Our target is a HicB family antitoxin from a type II toxin-antitoxin system in Chloroflexota, or possibly just one domain of it. The site combines a helical face with a neighboring stretch of strand and loop.

Here is the target: MTRYRLPIEIQFLEEGYYLATSPALPGFLVQAETVEEVLRLAPGVAQRLIEAMREKGVPLPQALQSIEPPFHAELLVPV

And here is the starting binder, a nanobody: DVQLVESGGGSVQAGGSLRLSCAASGKTFIINQMGWFRQAPGKEREGVAAGSTRDGRTYYADSVKGRFTVSLDNAENTVYLQMNSLKPEDTALYYCAAAVVATSLYDLGSLYDYWGQGTQVTVSS

Here is the predicted structure of the unmutated complex.
Amino acid sequence: MTRYRLPIEIQFLEEGYYLATSPALPGFLVQAETVEEVLRLAPGVAQRLIEAMREKGVPLPQALQSIEPPFHAELLVPV
Amino acid sequence: DVQLVESGGGSVQAGGSLRLSCAASGKTFIINQMGWFRQAPGKEREGVAAGSTRDGRTYYADSVKGRFTVSLDNAENTVYLQMNSLKPEDTALYYCAAAVVATSLYDLGSLYDYWGQGTQVTVSS
Repeated sequence: MTRYRLPIEIQFLEEGYYLATSPALPGFLVQAETVEEVLRLAPGVAQRLIEAMREKGVPLPQALQSIEPPFHAELLVPV
Repeated sequence: DVQLVESGGGSVQAGGSLRLSCAASGKTFIINQMGWFRQAPGKEREGVAAGSTRDGRTYYADSVKGRFTVSLDNAENTVYLQMNSLKPEDTALYYCAAAVVATSLYDLGSLYDYWGQGTQVTVSS
């Protein structure tokens, strides 16, 4: 299984929703009522987009780098 | 979730026009692209046209460019397909689809999360 590093930016929109985008994957968009739901949906949306690009023979963006252990991650921790 | 309801299908003579509508309801704020697919008897379903709800970019299959126009009404959560200069080859069941992503890969059905029931378009000679 190949894993990719997907940096995302999550913004709060005036309409009251959160929007995730990624500089590494154009076309990646996730919008939801909460940050938690955005984070829950994001992996599946990214996976489907990457698979579709491969199916069409579209090269993955160079900024989308595959990674190997050790992995580094950051969490949003509400308190 | 999101529900999609198509309307506007029917029968028309070649050279005629039809306008399809697809109204979305439910959690429509998660939709970033709406598209149209069609399936003729004995053929695989194919992408026809799509529009991004975020930037308004539109995409068309080569077979319909110049004849079909997709448009979006974000206030009513509705996508339209204006079909002009219709040909018998356009006869198919037309589906509306909605995706949580927006992408130029408009014609890959696997990118669409929600589907309508379809509306029949029949073009006679």

We number sequentially along each chain, without an antibody scheme. The nanobody's CDR3 lies along the target's helical face, from Val45 to Lys56, while CDR1 and CDR2 meet the region around target Leu29 and Gln31. Structures and binding changes alike come from computational prediction, and nothing here is measured. Each candidate makes one replacement in the incumbent, the best design so far, and is compared with it.

## Candidate 1: L105D

L105D on the target: a predicted impairment. Leu105, in CDR3, rests against target Ala52, Met53 and Lys56. With aspartate, the model cannot place the binder confidently. A short, charged side chain probably suits this largely nonpolar patch poorly, even with a lysine nearby. We keep leucine.

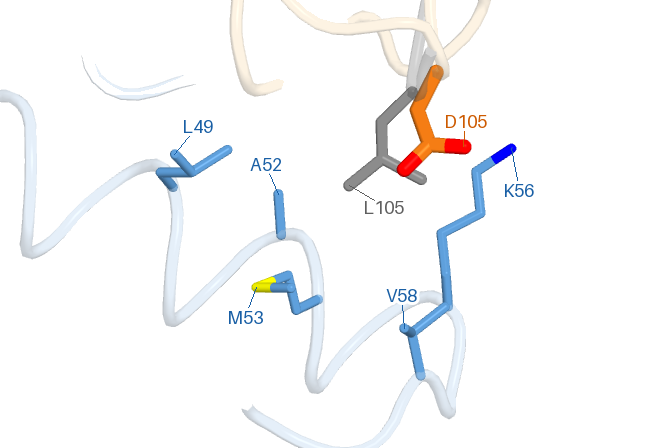
L105D near target Ala52, Met53 and Lys56, with the old side chain gray, the new one orange and target residues blue. In every panel, a dashed line is a polar contact in that particular model; the discussion ignores those that don't recur across predictions.

## Candidate 2: L108R

L108R is predicted to be unfavorable for binding. The binder's Leu108 lies against target Ala52 and Lys56, and the arginine variant has no reliable pose. A long, positive side chain beside that lysine is a plausible liability. The incumbent stands.

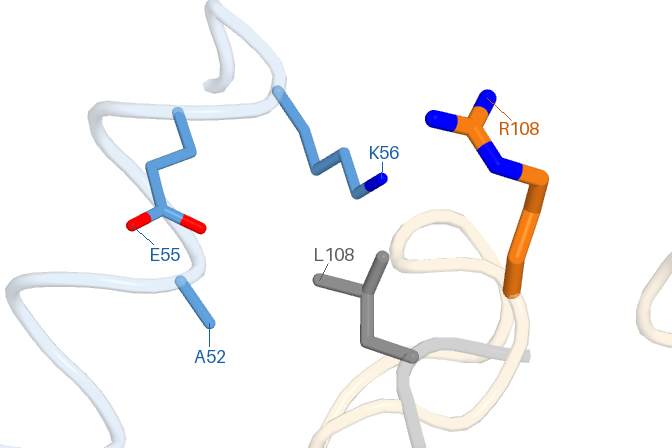
L108R beside target Ala52, Glu55 and Lys56.

## Candidate 3: D107L

Where D107L is made, this binder's predicted affinity slips. Asp107 in CDR3 forms a salt bridge with target Lys56, which leucine cannot do. The variant's placement is uncertain, so we can only suspect that the missing charge is responsible. Aspartate stays.

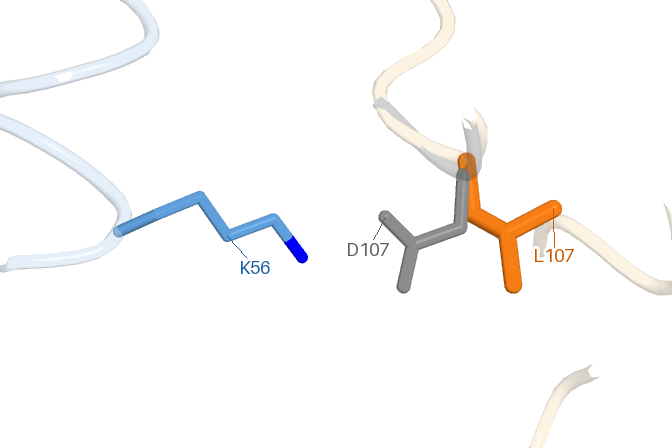
D107L beside target Lys56.

## Candidate 4: D113R

Modelled binding to the target after D113R: reduced. The binder's Asp113 pairs with target Arg48. Reversing the charge would trade attraction for repulsion, a reasonable explanation, although no dependable pose emerges to confirm it. We keep Asp113.

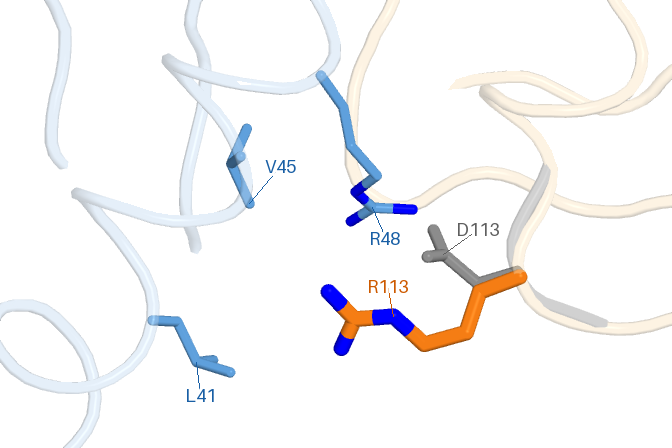
D113R laid onto the earlier design's pose, near target Leu41, Val45 and Arg48.

## Candidate 5: S110T

S110T on the target: an expected impairment. Ser110 in CDR3 only grazes target Arg48 and Glu55, and threonine adds just a methyl group. Yet the model no longer settles on a pose. The contacts do not explain this, and we stay with the starting design.

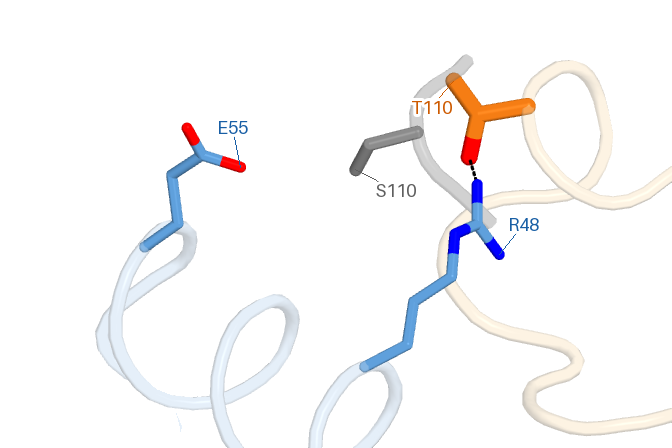
S110T near target Arg48 and Glu55.

## Candidate 6: A102T

A102T is predicted to be strongly favorable for binding. The binder's Ala102 hardly reaches the target loop at Gly27 and Leu29, whereas Thr102 forms a backbone-to-backbone hydrogen bond with Gly27. Since the side chain does not make that bond, its role is probably indirect: threonine branches close to the backbone and favors an extended shape suited to such pairing. This is our new incumbent.

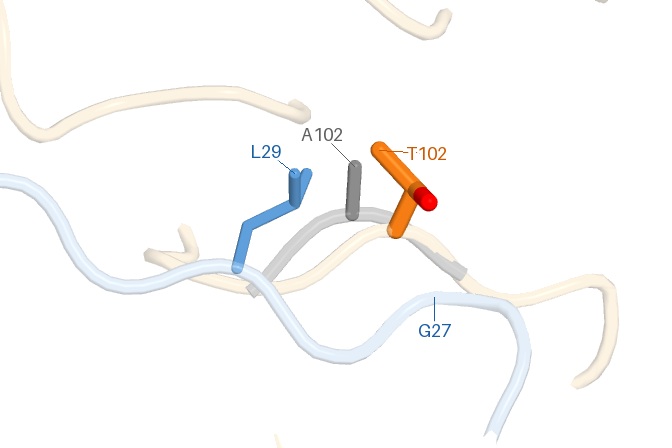
A102T beside target Gly27 and Leu29.

## Candidate 7: S110K

Where S110K is made, computed affinity slips. The binder's Ser110 merely brushes target Arg48, while lysine lies against Ala52 and forms a salt bridge with Glu55. So here we have added contacts and a poorer result, which the contacts themselves do not explain. Serine stays.

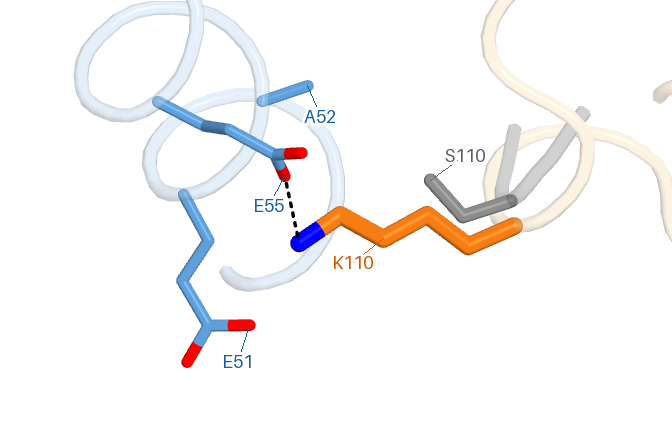
S110K near target Glu51, Ala52 and Glu55.

## Candidate 8: V100R

Predicted binding to the target after V100R: improved. Val100 in CDR3 scarcely touches target Leu29. Arginine, long and rich in hydrogen-bond donors, reaches the backbone of target Gln31 and bonds to it, which likely helps secure the strand. The binder's Lys27 also gains a salt bridge with target Glu33. We carry Arg100 forward alongside Thr102.

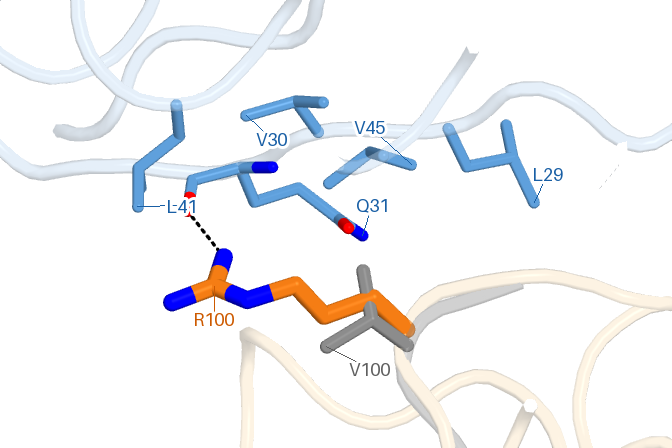
V100R near target Leu29, Val30, Gln31, Leu41 and Val45.

## Candidate 9: F29L

F29L on the target: a large predicted impairment. The binder's Phe29, in CDR1, nestles against target Tyr17, Gln31 and Ala32, with a backbone hydrogen bond to Gln31. Leucine leaves the model unsure where the binder sits. It is still hydrophobic, so the ring's size and flat shape seem to matter. Phenylalanine stays.

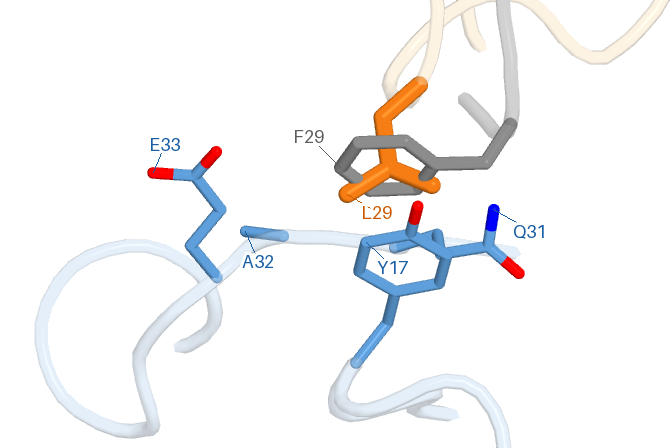
F29L near target Tyr17, Gln31, Ala32 and Glu33.

## Candidate 10: L108T

L108T is expected to be favorable for binding. The binder's Leu108 contacts target Ala52 and Lys56; the smaller threonine keeps only Lys56. Meanwhile, the binder's Thr102 comes to rest on target Leu29. Perhaps less bulk at 108 lets CDR3 seat better elsewhere. Thr108 joins the incumbent.

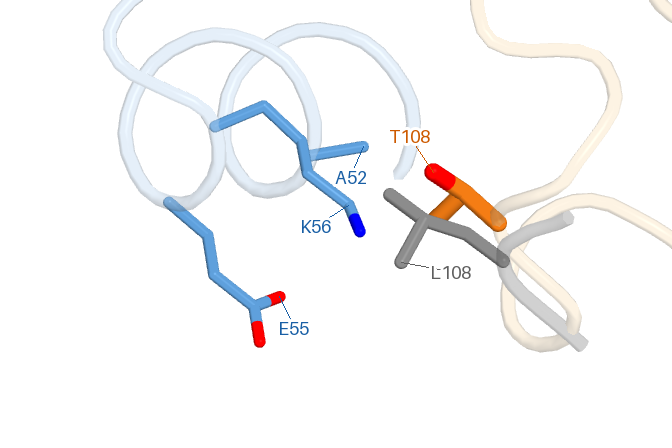
L108T beside target Ala52, Glu55 and Lys56.

## Candidate 11: L111I

Where L111I is made, predicted affinity is about preserved. Leu111 in CDR3 covers target Arg48, Leu49 and Ala52, while isoleucine only skims Arg48 and Ala52. The neighbors appear to compensate: binder Thr103 picks up Leu49 and Thr108 picks up Ala52, though Thr102 loses target Leu29. With no clear gain, we keep leucine.

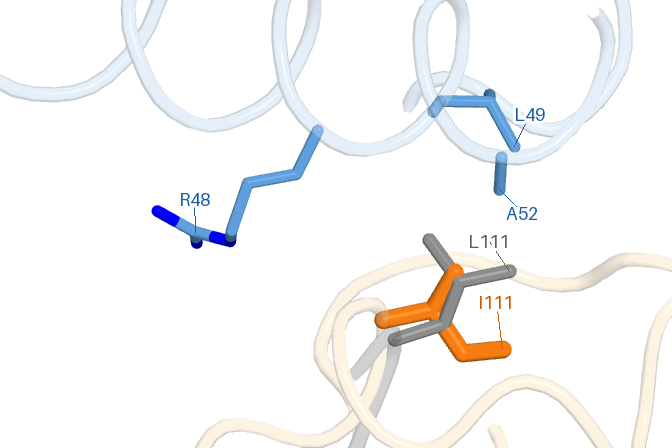
L111I beside target Arg48, Leu49 and Ala52.

## Candidate 12: T108Q

Computed binding to the target after T108Q: sharply reduced. The binder's Thr108 leans on target Lys56, but glutamine finds no lasting contact, and the pose shifts. Both residues are polar, so polarity alone is not enough. Taken with arginine and leucine, this suggests the position prefers a compact side chain. Threonine stays.

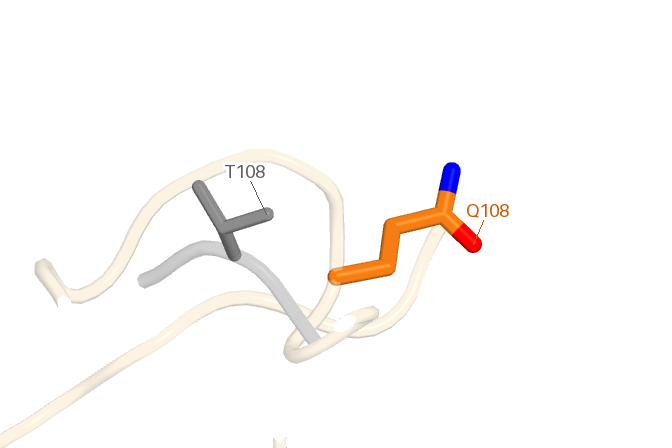
T108Q with the old binder laid onto the new pose, and no target residue close enough to be drawn.

## Candidate 13: I30P

I30P on the target: a severe impairment, by prediction. Ile30 in CDR1 sits against target Gln31, and the proline variant cannot be placed with confidence. Proline restricts the backbone and removes its amide hydrogen, so it may distort the loop right beside the binder's Phe29. The incumbent holds.

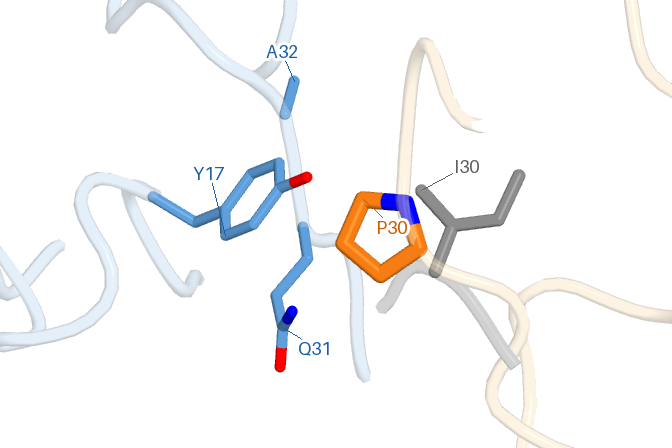
I30P near target Tyr17, Gln31 and Ala32.

## Candidate 14: L105S

L105S is predicted to be highly unfavorable for binding. Of the binder leucine's partners, target Ala52, Met53 and Lys56, serine retains only the lysine. Aspartate and serine have now both done worse here, which points to a need for nonpolar bulk over this part of the helix. Leu105 stays.

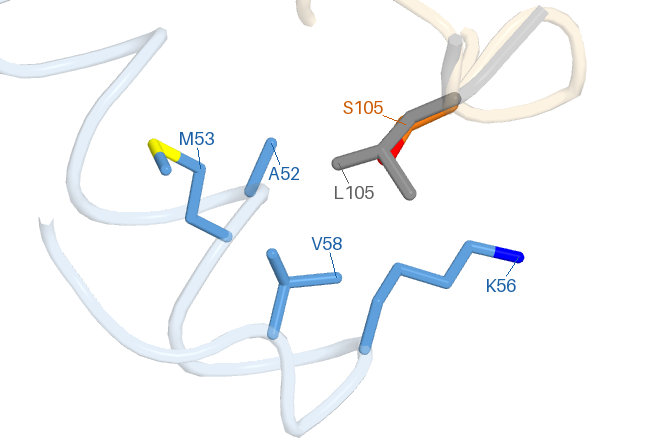
L105S near target Ala52, Met53, Lys56 and Val58.

## Candidate 15: T102L

Where T102L is made, modelled affinity falls steeply. Like the binder's threonine, leucine keeps the backbone bond to target Gly27 and the contact with Leu29. However, Arg54 in CDR2 loses its own contact with that target leucine. The larger side chain may crowd the area, though the contacts hardly account for so big a drop. We keep Thr102.

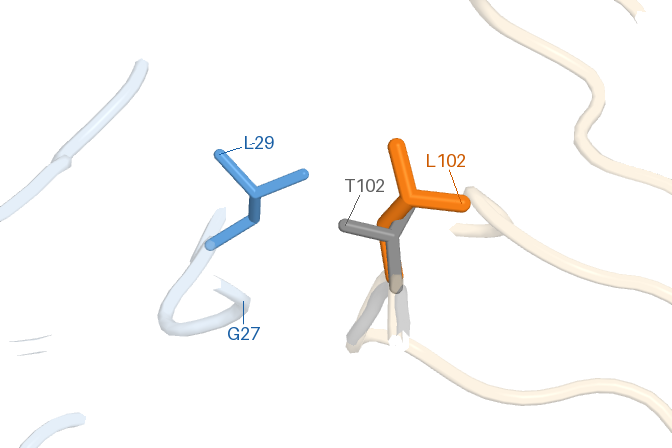
T102L beside target Gly27 and Leu29.

## Candidate 16: N32F

Predicted binding to the target after N32F: greatly reduced. Asn32 in CDR1 touches target Leu29 and hydrogen-bonds to Gln31. Phenylalanine touches both, but its ring cannot make that bond. The binder's Arg100 also gives up its bond to the Gln31 backbone and lies against target Leu41 instead. Nonpolar contact seems a poor substitute for these hydrogen bonds, and asparagine stays.

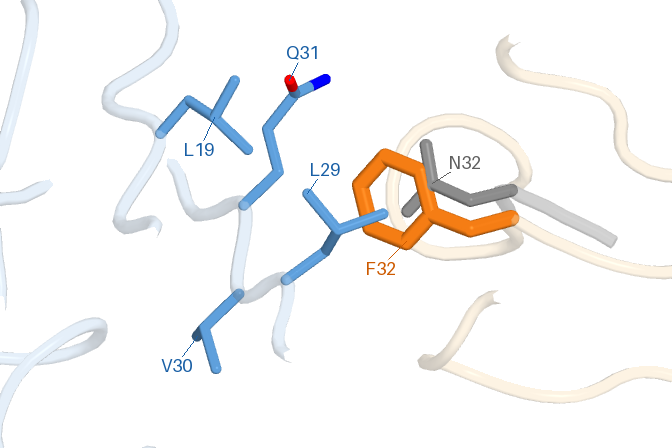
N32F near target Leu19, Leu29, Val30 and Gln31.

## Candidate 17: R100P

R100P on the target: a major expected impairment. The binder loses arginine's bond to the target's Gln31 backbone, and proline only brushes Leu29, Val45 and Arg48. Binder Thr108 gains contact with target Ala52, and Ser110 a backbone hydrogen bond to Arg48, evidently without making up the loss. Proline's rigidity may add to the cost. We keep Arg100.

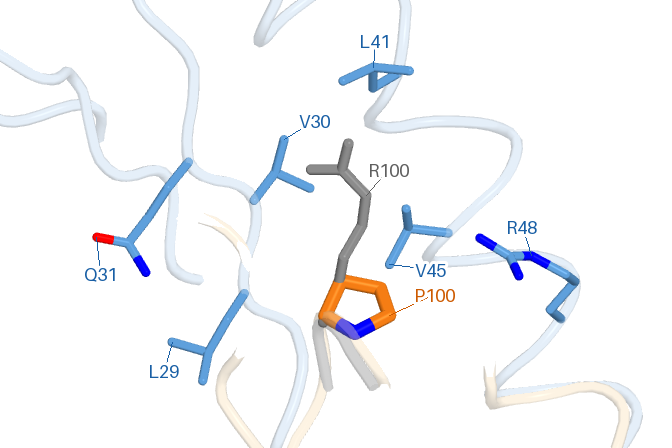
R100P near target Leu29, Gln31, Val45 and Arg48.

## Candidate 18: F29N

F29N is computed to be very unfavorable for binding. Asparagine keeps the binder's contact with target Tyr17 and the backbone bond to Gln31, but loses the ring's packing against Gln31 and Ala32. Binder Asn32 and Arg100 both lose their bonds to Gln31, although Arg54 gains one, and Arg100 ends up near the like-charged target Arg48. The ring may therefore hold its neighbors in position. Phe29 stays.

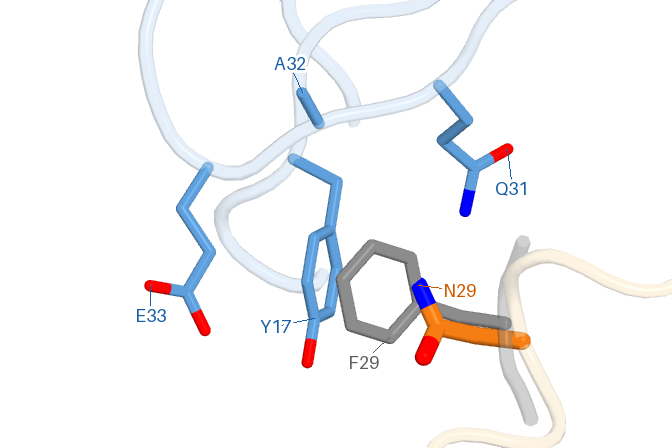
F29N near target Tyr17, Gln31, Ala32 and Glu33.

## What this target wants

The best design overall is candidate 10, carrying A102T, V100R and L108T. It has a confidently modelled interface and is predicted to bind far better than the starting nanobody.

Here is its sequence: DVQLVESGGGSVQAGGSLRLSCAASGKTFIINQMGWFRQAPGKEREGVAAGSTRDGRTYYADSVKGRFTVSLDNAENTVYLQMNSLKPEDTALYYCAAARVTTSLYDTGSLYDYWGQGTQVTVSS

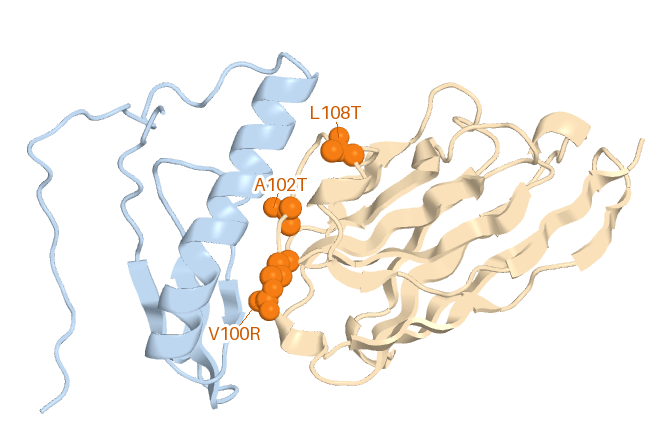
The final complex, with the target pale blue, the binder pale orange and the side chains that differ from the start as orange spheres.

Along the target's strand and loop, the predictions favor an aromatic ring at binder position 29, against Tyr17, Gln31 and Ala32, with isoleucine next to it at 30. They favor hydrogen bonds to target Gln31 from the binder's Asn32 and Arg100. At 102 they prefer threonine to either alanine or leucine, with its backbone paired to target Gly27.

On the helical face, they favor leucine at binder position 105, over target Ala52 and Met53, and a compact threonine at 108 against Lys56. Leucine and isoleucine serve about equally at 111. Aspartate at 113 complements target Arg48, and aspartate is also preferred to leucine at 107, although its salt bridge is not seen in the final model.

The predictions discourage small polar residues at binder position 105, long side chains at 108, a positive charge at 113, a ring at 32, proline at 30 or 100, and anything tried so far in place of Phe29. They also favor leaving serine at 110, where even a new salt bridge comes with weaker predicted binding.